# A three-helix minibinder against flagellar protein FlgN

Target, FlgN from a Geminicoccaceae bacterium: MQKAPKMTANDPGMSDSDRETLVRLQRLLAHTSELGRRTRGGETIPLDPLLAEIEDLMPAISAMRGGAGSAVQAPLHALLEEVNAIVAHLEGECALVRDEVHSVSNRRRASIAYASRNGLGSGESD

Starting binder: NNSFFKKLEKFSKKTKKIIKKVLKKPPKMPGGHIFIIIFLYMKIALLYALIAIDGGVEELEEEIEEAEEELEKFEEAFKEA

The two are predicted to dock like this:
């Protein structure tokens, strides 16, 4: 029922540079997913390539419009989910940032509640 | 606060500062807060990229502020370690 995944189609909304940016973004997603897996397994992986890739991709993504912008939304959201999961895992492993700052680190804590530190009942008001 | 252009520019400067800190002070705890700093940086970059595509959704702006606060906390912890 499905089409073959191998496509060399010329989508009207994707120039050559848009396609290259999408491929690089998908590669970054794969690298980040791999890092997430290895980080949860306790491994250490060099992070310089990820940082360099982000710096290269920001201008290219910022220049995308219309259909090309829509094409990168799903990979960007997937990458954000991976990063959120990695951060949550690492926060658990770091245990506590020295308890000295716990009152400032209301969780989400309060989110927009920059001016207030009463995030304990955050489920009821932010 | 400012337009997303200014936030994108500010993020780029934070990115370079974080890279320099990471490269100059190798972590002694490889599974610790240095990795969090880098992934929070990635999160901020992704949020700015989503804003550039979506045109500044309010929820994304809130997530950026939260991520920037978390990054500052872990940067301070990194300096003390």
């Amino acid at each position: 029922m499905q089409k073959a995944p191998k496509m060399t189609a010329n989508d009207p909304g994707m120039s050559d540079s848009d396609r290259e940016t999408l491929v690089r973004l998908q590669r970054l997603l794969a690298h980040t997913s791999e890092l997430g897996r290895r980080t949860r397994g306790g491994e250490t992986i060099p992070l310089d390539p990820l940082l360099a890739e982000i710096e290269d991709l920001m201008p290219a993504i910022s220049a995308m419009r219309g259909g090309a912008g829509s094409a990168v939304q799903a990979p960007l959201h997937a990458l954000l989910e991976e990063v959120n999961a990695i951060v949550a895992h690492l926060e658990g492993e770091c245990a506590l940032v020295r308890d000295e700052v716990h009152s400032v680190s209301n969780r989400r804590r309060a989110s927009i509640a920059y001016a207030s530190r009463n995030g304990l009942g955050s489920g009821e008001s932010d | 606060n400012n337009s997303f252009f200014k936030k994108l520019e500010k993020f780029s400067k934070k990115t370079k500062k974080i890279i320099k800190k990471v490269l100059k002070k190798p972590p002694k705890m490889p599974g610790g807060h240095i990795f969090i700093i880098i992934f929070l940086y990635m999160k901020i970059a992704l949020l700015y990229a989503l804003i550039a595509i979506d045109g500044g959704v309010e929820e994304l702006e809130e997530e950026i502020e939260e991520a920037e606060e978390e990054l500052e906390k872990f940067e301070e912890a990194f300096k003390e370690a």

The site was mostly helical, with target L47, L51, I54 and M58 along one side and target L76, L80, V83, V87 and L90 along the other. Polar target residues, including D48, E55, Q73, N84 and E91, bordered this hydrophobic surface. The binder lay against it mainly through helix 2, with smaller contributions from helices 1 and 3.

All structures and binding outcomes here were computed, not measured. Residues belong to the binder unless marked as the target's.

## The face around target L80, V87 and E91

Bearing the L47M mutation, the binder was predicted to bind with about unchanged strength. Leucine and methionine both rested against target L80, suggesting that either hydrophobic side chain could serve at this helix 2 position. The starting sequence remained the working design.

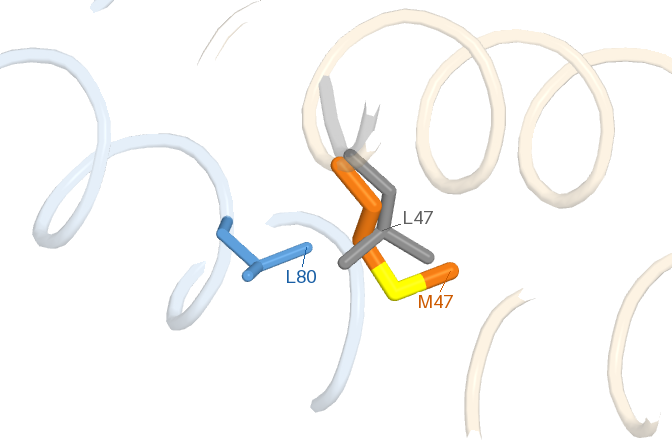
L47M beside target L80, with the old side chain in gray, the new one in orange and the target in blue. The close-ups each come from a single predicted structure, whose polar contacts are dashed; the text goes by what most predictions agree on, which may be fewer bonds.

I36L was likely a wash for predicted binding and was not kept. On helix 2, isoleucine touched target L90, E91 and C94, while leucine exchanged target C94 for V87. Moving the side chain's branch seemed to trade one contact for a comparable one.

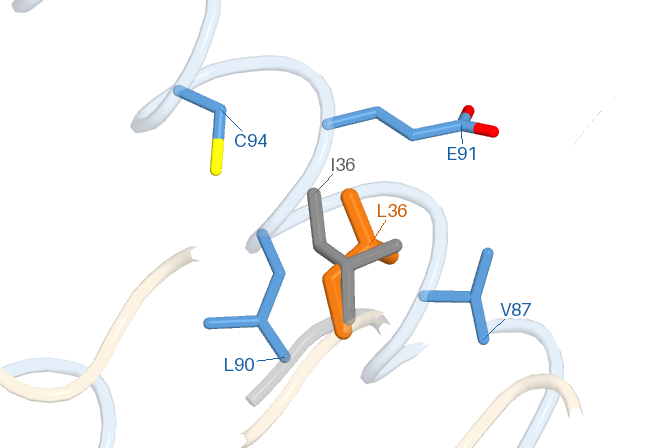
I36L with target V87, L90, E91 and C94.

E70R, on helix 3, had a neutral influence on computed binding. Glutamate had placed a negative charge near target E91, and arginine formed a salt bridge there instead. Water may have screened both interactions enough to make the difference unimportant, and E70 stayed.

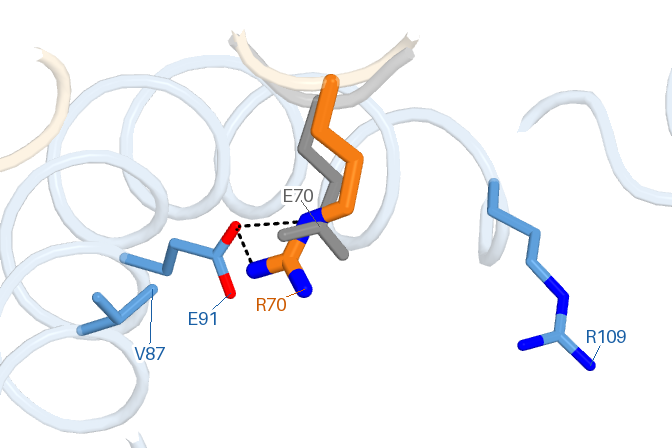
E70R with target V87, E91 and R109.

My guess from the prediction was that F39I and E62I together weakened binding. On helix 2, F39 had contacted target I86 and L90, whereas isoleucine met target L47, I86 and V87. Position 62, on helix 3, had no lasting target contact in either form. Neither mutation could be blamed alone, and both were dropped.

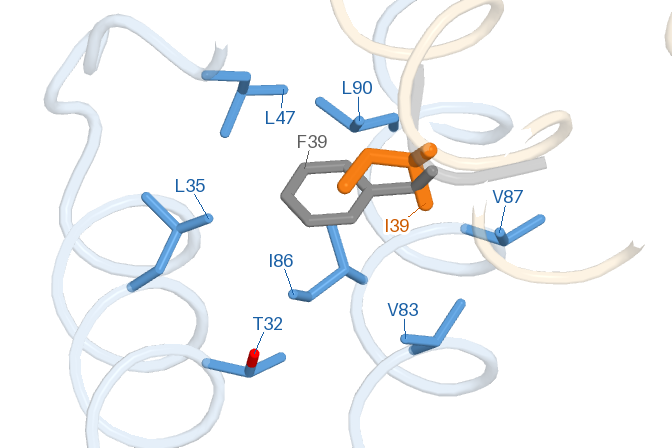
F39I among target residues including L47, I86, V87 and L90.

Modeled next was F39A, and it appeared to enhance binding. Alanine only grazed the hydrophobic patch where phenylalanine had met target I86 and L90, but T15 and M42 gained contact with target L51, and F35 with target P46. Removing the ring may have let neighboring residues settle closer. This variant became the working design.

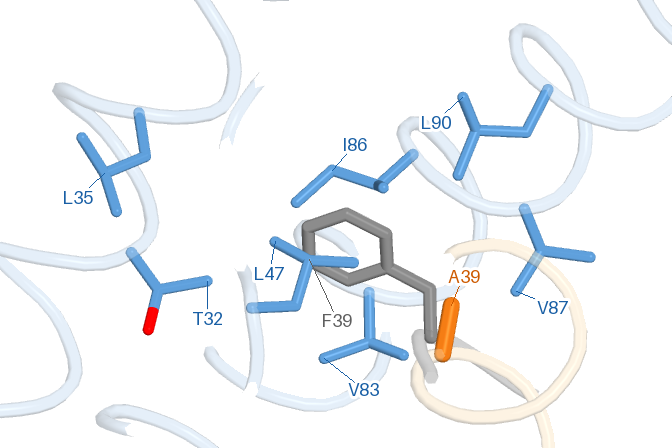
F39A among target residues including L47, V83, I86, V87 and L90.

With L46G, the binder was predicted to bind far less strongly. Leucine had reached from helix 2 to target I54, L79, L80 and V83, spanning both sides of the site, and the glycine variant could not be placed reliably on the target. Glycine probably removed a hydrophobic anchor and may also have loosened the helix. L46 was retained.

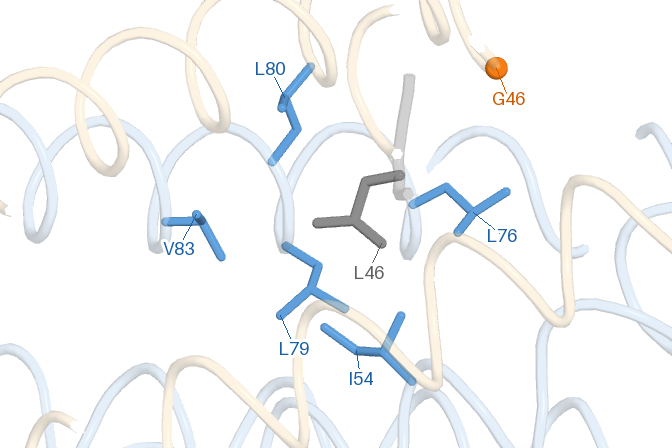
L46G, laid onto the earlier design's pose, with target I54, L76, L79, L80 and V83.

## Target D48 and the binder's first helix

I38K was likely a setback for predicted binding. Isoleucine, on helix 2, had lain against target L47, D48 and L51. Lysine still met both leucines and formed a salt bridge with the aspartate, but that pairing perhaps failed to repay the cost of drawing a charge out of water. The mutation was discarded.

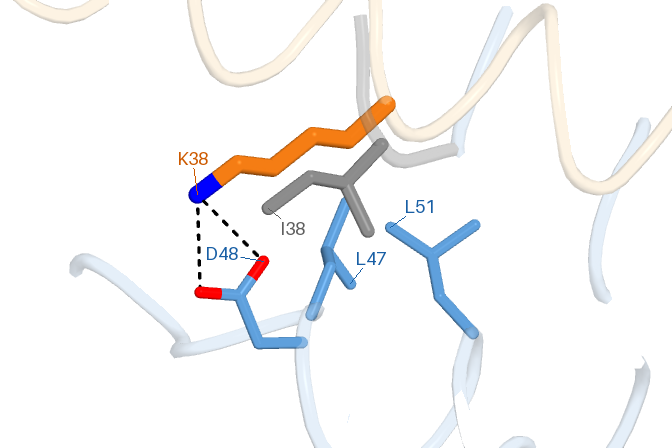
I38K with target L47, D48 and L51.

F11V, within helix 1, neither favored nor disfavored modeled binding and was set aside. Neither side chain consistently reached the target. Elsewhere, K16 and Y41 gained polar interactions with target E55, while L8 lost target M58 and T15 lost target L51, changes that may have offset each other.

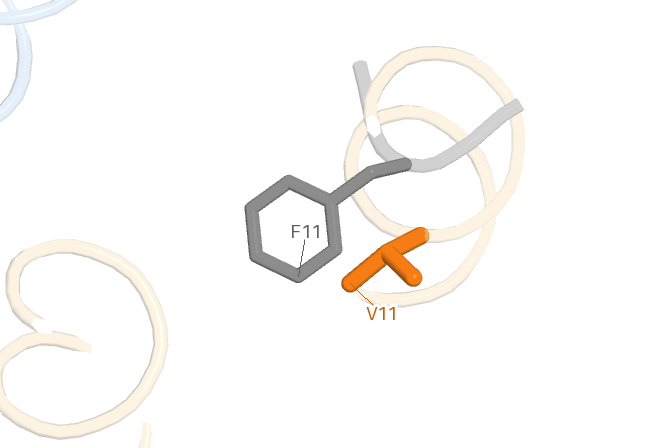
F11V, with the old binder laid onto the new pose and no target residue close enough to draw.

My reading of the prediction was that V22H left binding about unchanged. This helix 1 position had no persistent target contact in either model, which could explain its tolerance of a larger, more polar side chain. Valine stayed.

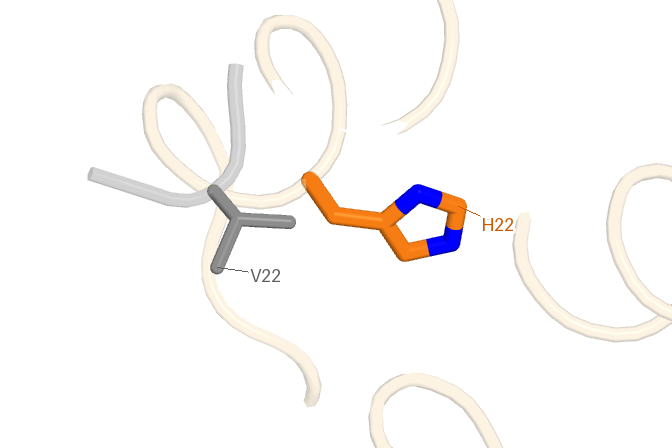
V22H, with the old binder laid onto the new pose and no target residue within drawing range.

## The middle and end of helix 2

The next mutation modeled was L50A, and it appeared to leave binding unaffected. Leucine had leaned on target L76 and H77, which alanine scarcely reached. That packing may have been dispensable, or balanced by gains such as a salt bridge from K16 to target E55. The working design kept L50.

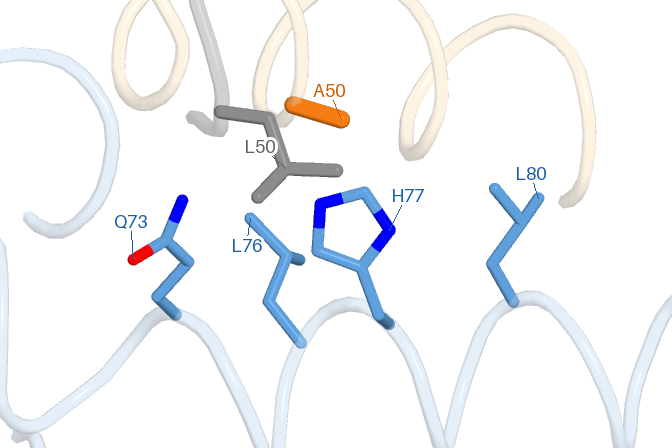
L50A with target Q73, L76, H77 and L80.

Bearing A45L, the binder was predicted to bind more strongly. Alanine had only brushed target I54 and M58, whereas leucine packed against both. The longer side chain plausibly covered unused hydrophobic surface, outweighing contacts lost by F5, L8 and T15. A45L joined F39A in the working design.

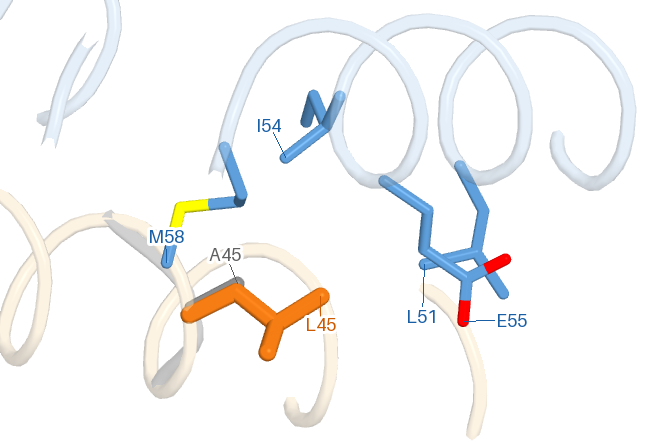
A45L with target L51, I54, E55 and M58.

M42A and I53A together were likely an improvement in predicted binding. M42 had contacted target L50, L51, I54 and V83, while alanine made only glancing contact there. Position 53 kept target G69 but gave up target I61 and Q73.

Meanwhile helix 1 engaged more: L8 met target M58, T15 met target L51, and S12 hydrogen-bonded to target E55. The smaller side chains may have allowed a better overall fit, although their separate effects remained unknown. Both were carried forward.

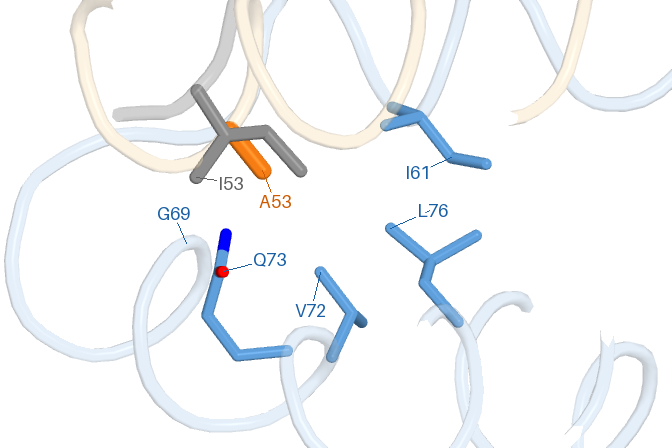
I53A with target I61, G69, V72, Q73 and L76.

## The rim of the site

D54S, at the edge of the binding region, disfavored computed binding and was dropped. Aspartate and serine each only skimmed target Q73, so local contacts did not explain the result. Farther away, L8, S12 and T15 lost their new contacts, possibly reflecting a shift in the binder's position.

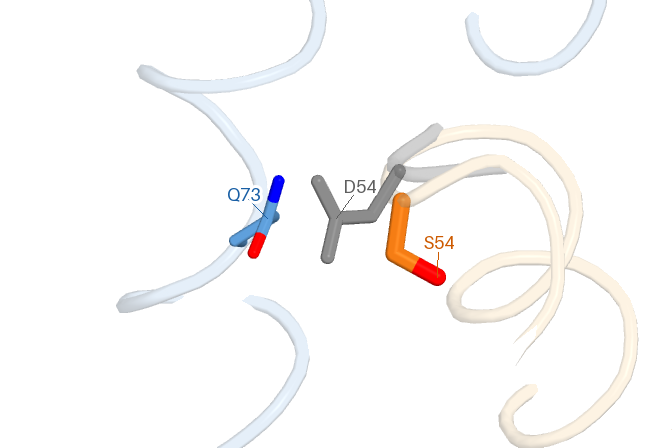
D54S beside target Q73.

My guess from the models was that F5R with K17R left binding much the same. On helix 1, R5 hydrogen-bonded to the backbone of target S62, which phenylalanine had hardly touched, while position 17 still made no steady contact. A bond at the rim may do little more than replace one to water. Neither mutation was kept.

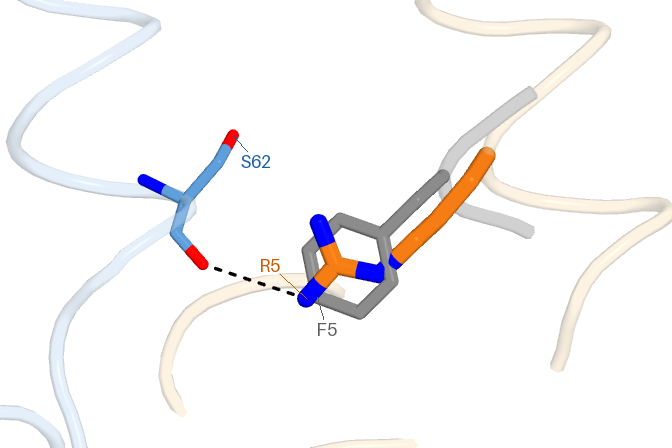
F5R beside target S62.

What was modeled next was Y41I, and it appeared to impair binding. Both side chains reached target L51 from helix 2, but T15 lost that same leucine, and K16 lost its packing and salt bridge with target E55. Tyrosine may have supported the placement of helix 1, and it was retained.

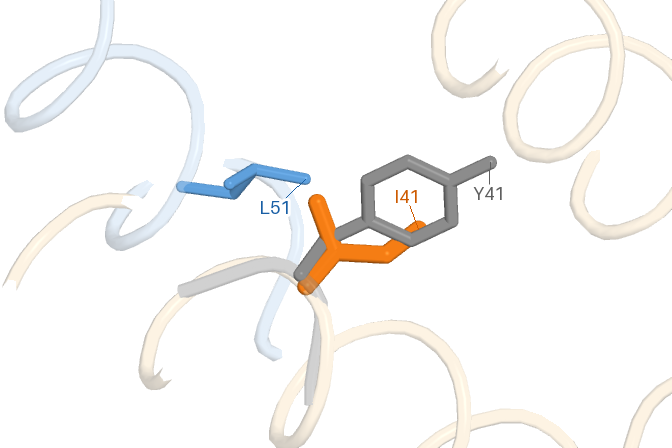
Y41I beside target L51.

When the updated working design bore I38K, it was predicted to bind far less strongly. Lysine again kept isoleucine's contacts with target L47 and L51 and paired with target D48. This time both T15 and I19 lost target L51, and K16 no longer packed against target E55. The wider disturbance might explain the larger penalty, and I38 stayed.

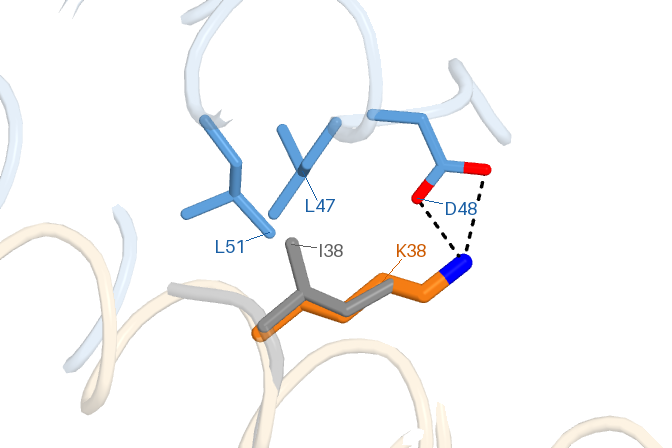
I38K among target L47, D48 and L51.

## The binder's third helix

E68I was likely a setback, according to the prediction, and was discarded. Neither residue had a stable target contact, leaving no direct explanation. Replacing a helix-friendly glutamate with a beta-branched hydrophobic residue may have altered the bundle, since L8, S12 and T15 lost their target contacts.

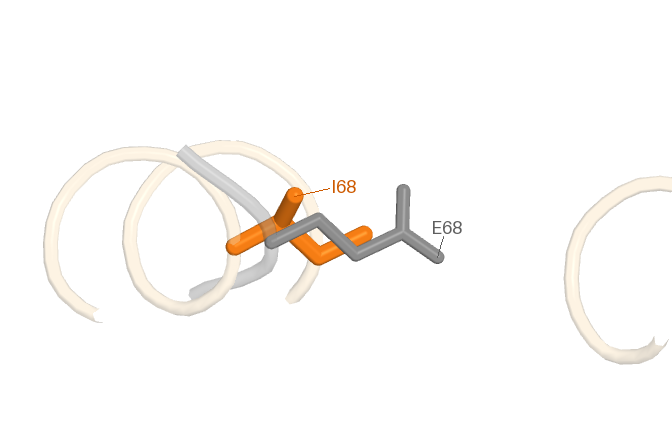
E68I, with no target residue near enough to draw.

L60F disfavored modeled binding. Leucine had made no regular target contact, whereas phenylalanine reached target H77, and D54 gained a hydrogen bond to target Q73. These gains did not account for the decline, though the larger ring might have strained the binder's own packing. L60 was kept.

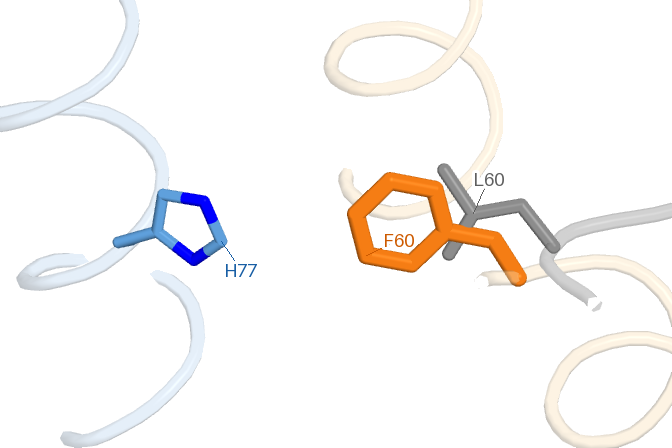
L60F beside target H77.

## The interface as a whole

The best design carried F39A, M42A, A45L and I53A. Its predicted binding was far better than the starting binder's, and its interface was modeled with confidence.

Final binder: NNSFFKKLEKFSKKTKKIIKKVLKKPPKMPGGHIFIIIALYAKILLLYALIAADGGVEELEEEIEEAEEELEKFEEAFKEA

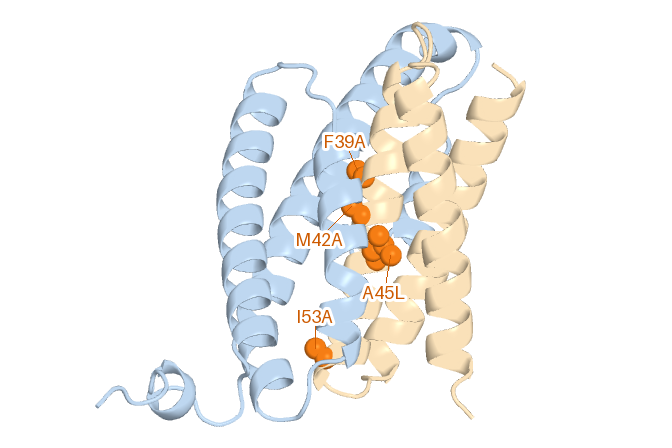
The final complex, with the target in pale blue, the binder in pale orange and side chains that differ from the start as orange spheres.

The predictions favored a hydrophobic helix 2 with bulk in selected places: leucine at 46 against target I54, L79, L80 and V83, leucine at 45 against target I54, and isoleucine at 38 against target L47 and L51. They preferred alanine at 39, alanines at 42 and 53 as a pair, and tyrosine over isoleucine at 41. In the favored design, helix 1 added packing on target L51 and M58, while S12 and K16 offered polar partners to target E55.

The predictions argued against glycine at 46, lysine at 38, serine at 54, phenylalanine at 60 and isoleucine at 68. Introducing a salt bridge or hydrogen bond at the rim brought no computed gain. What they rewarded was matching nonpolar side-chain size to the room available on the target's hydrophobic face.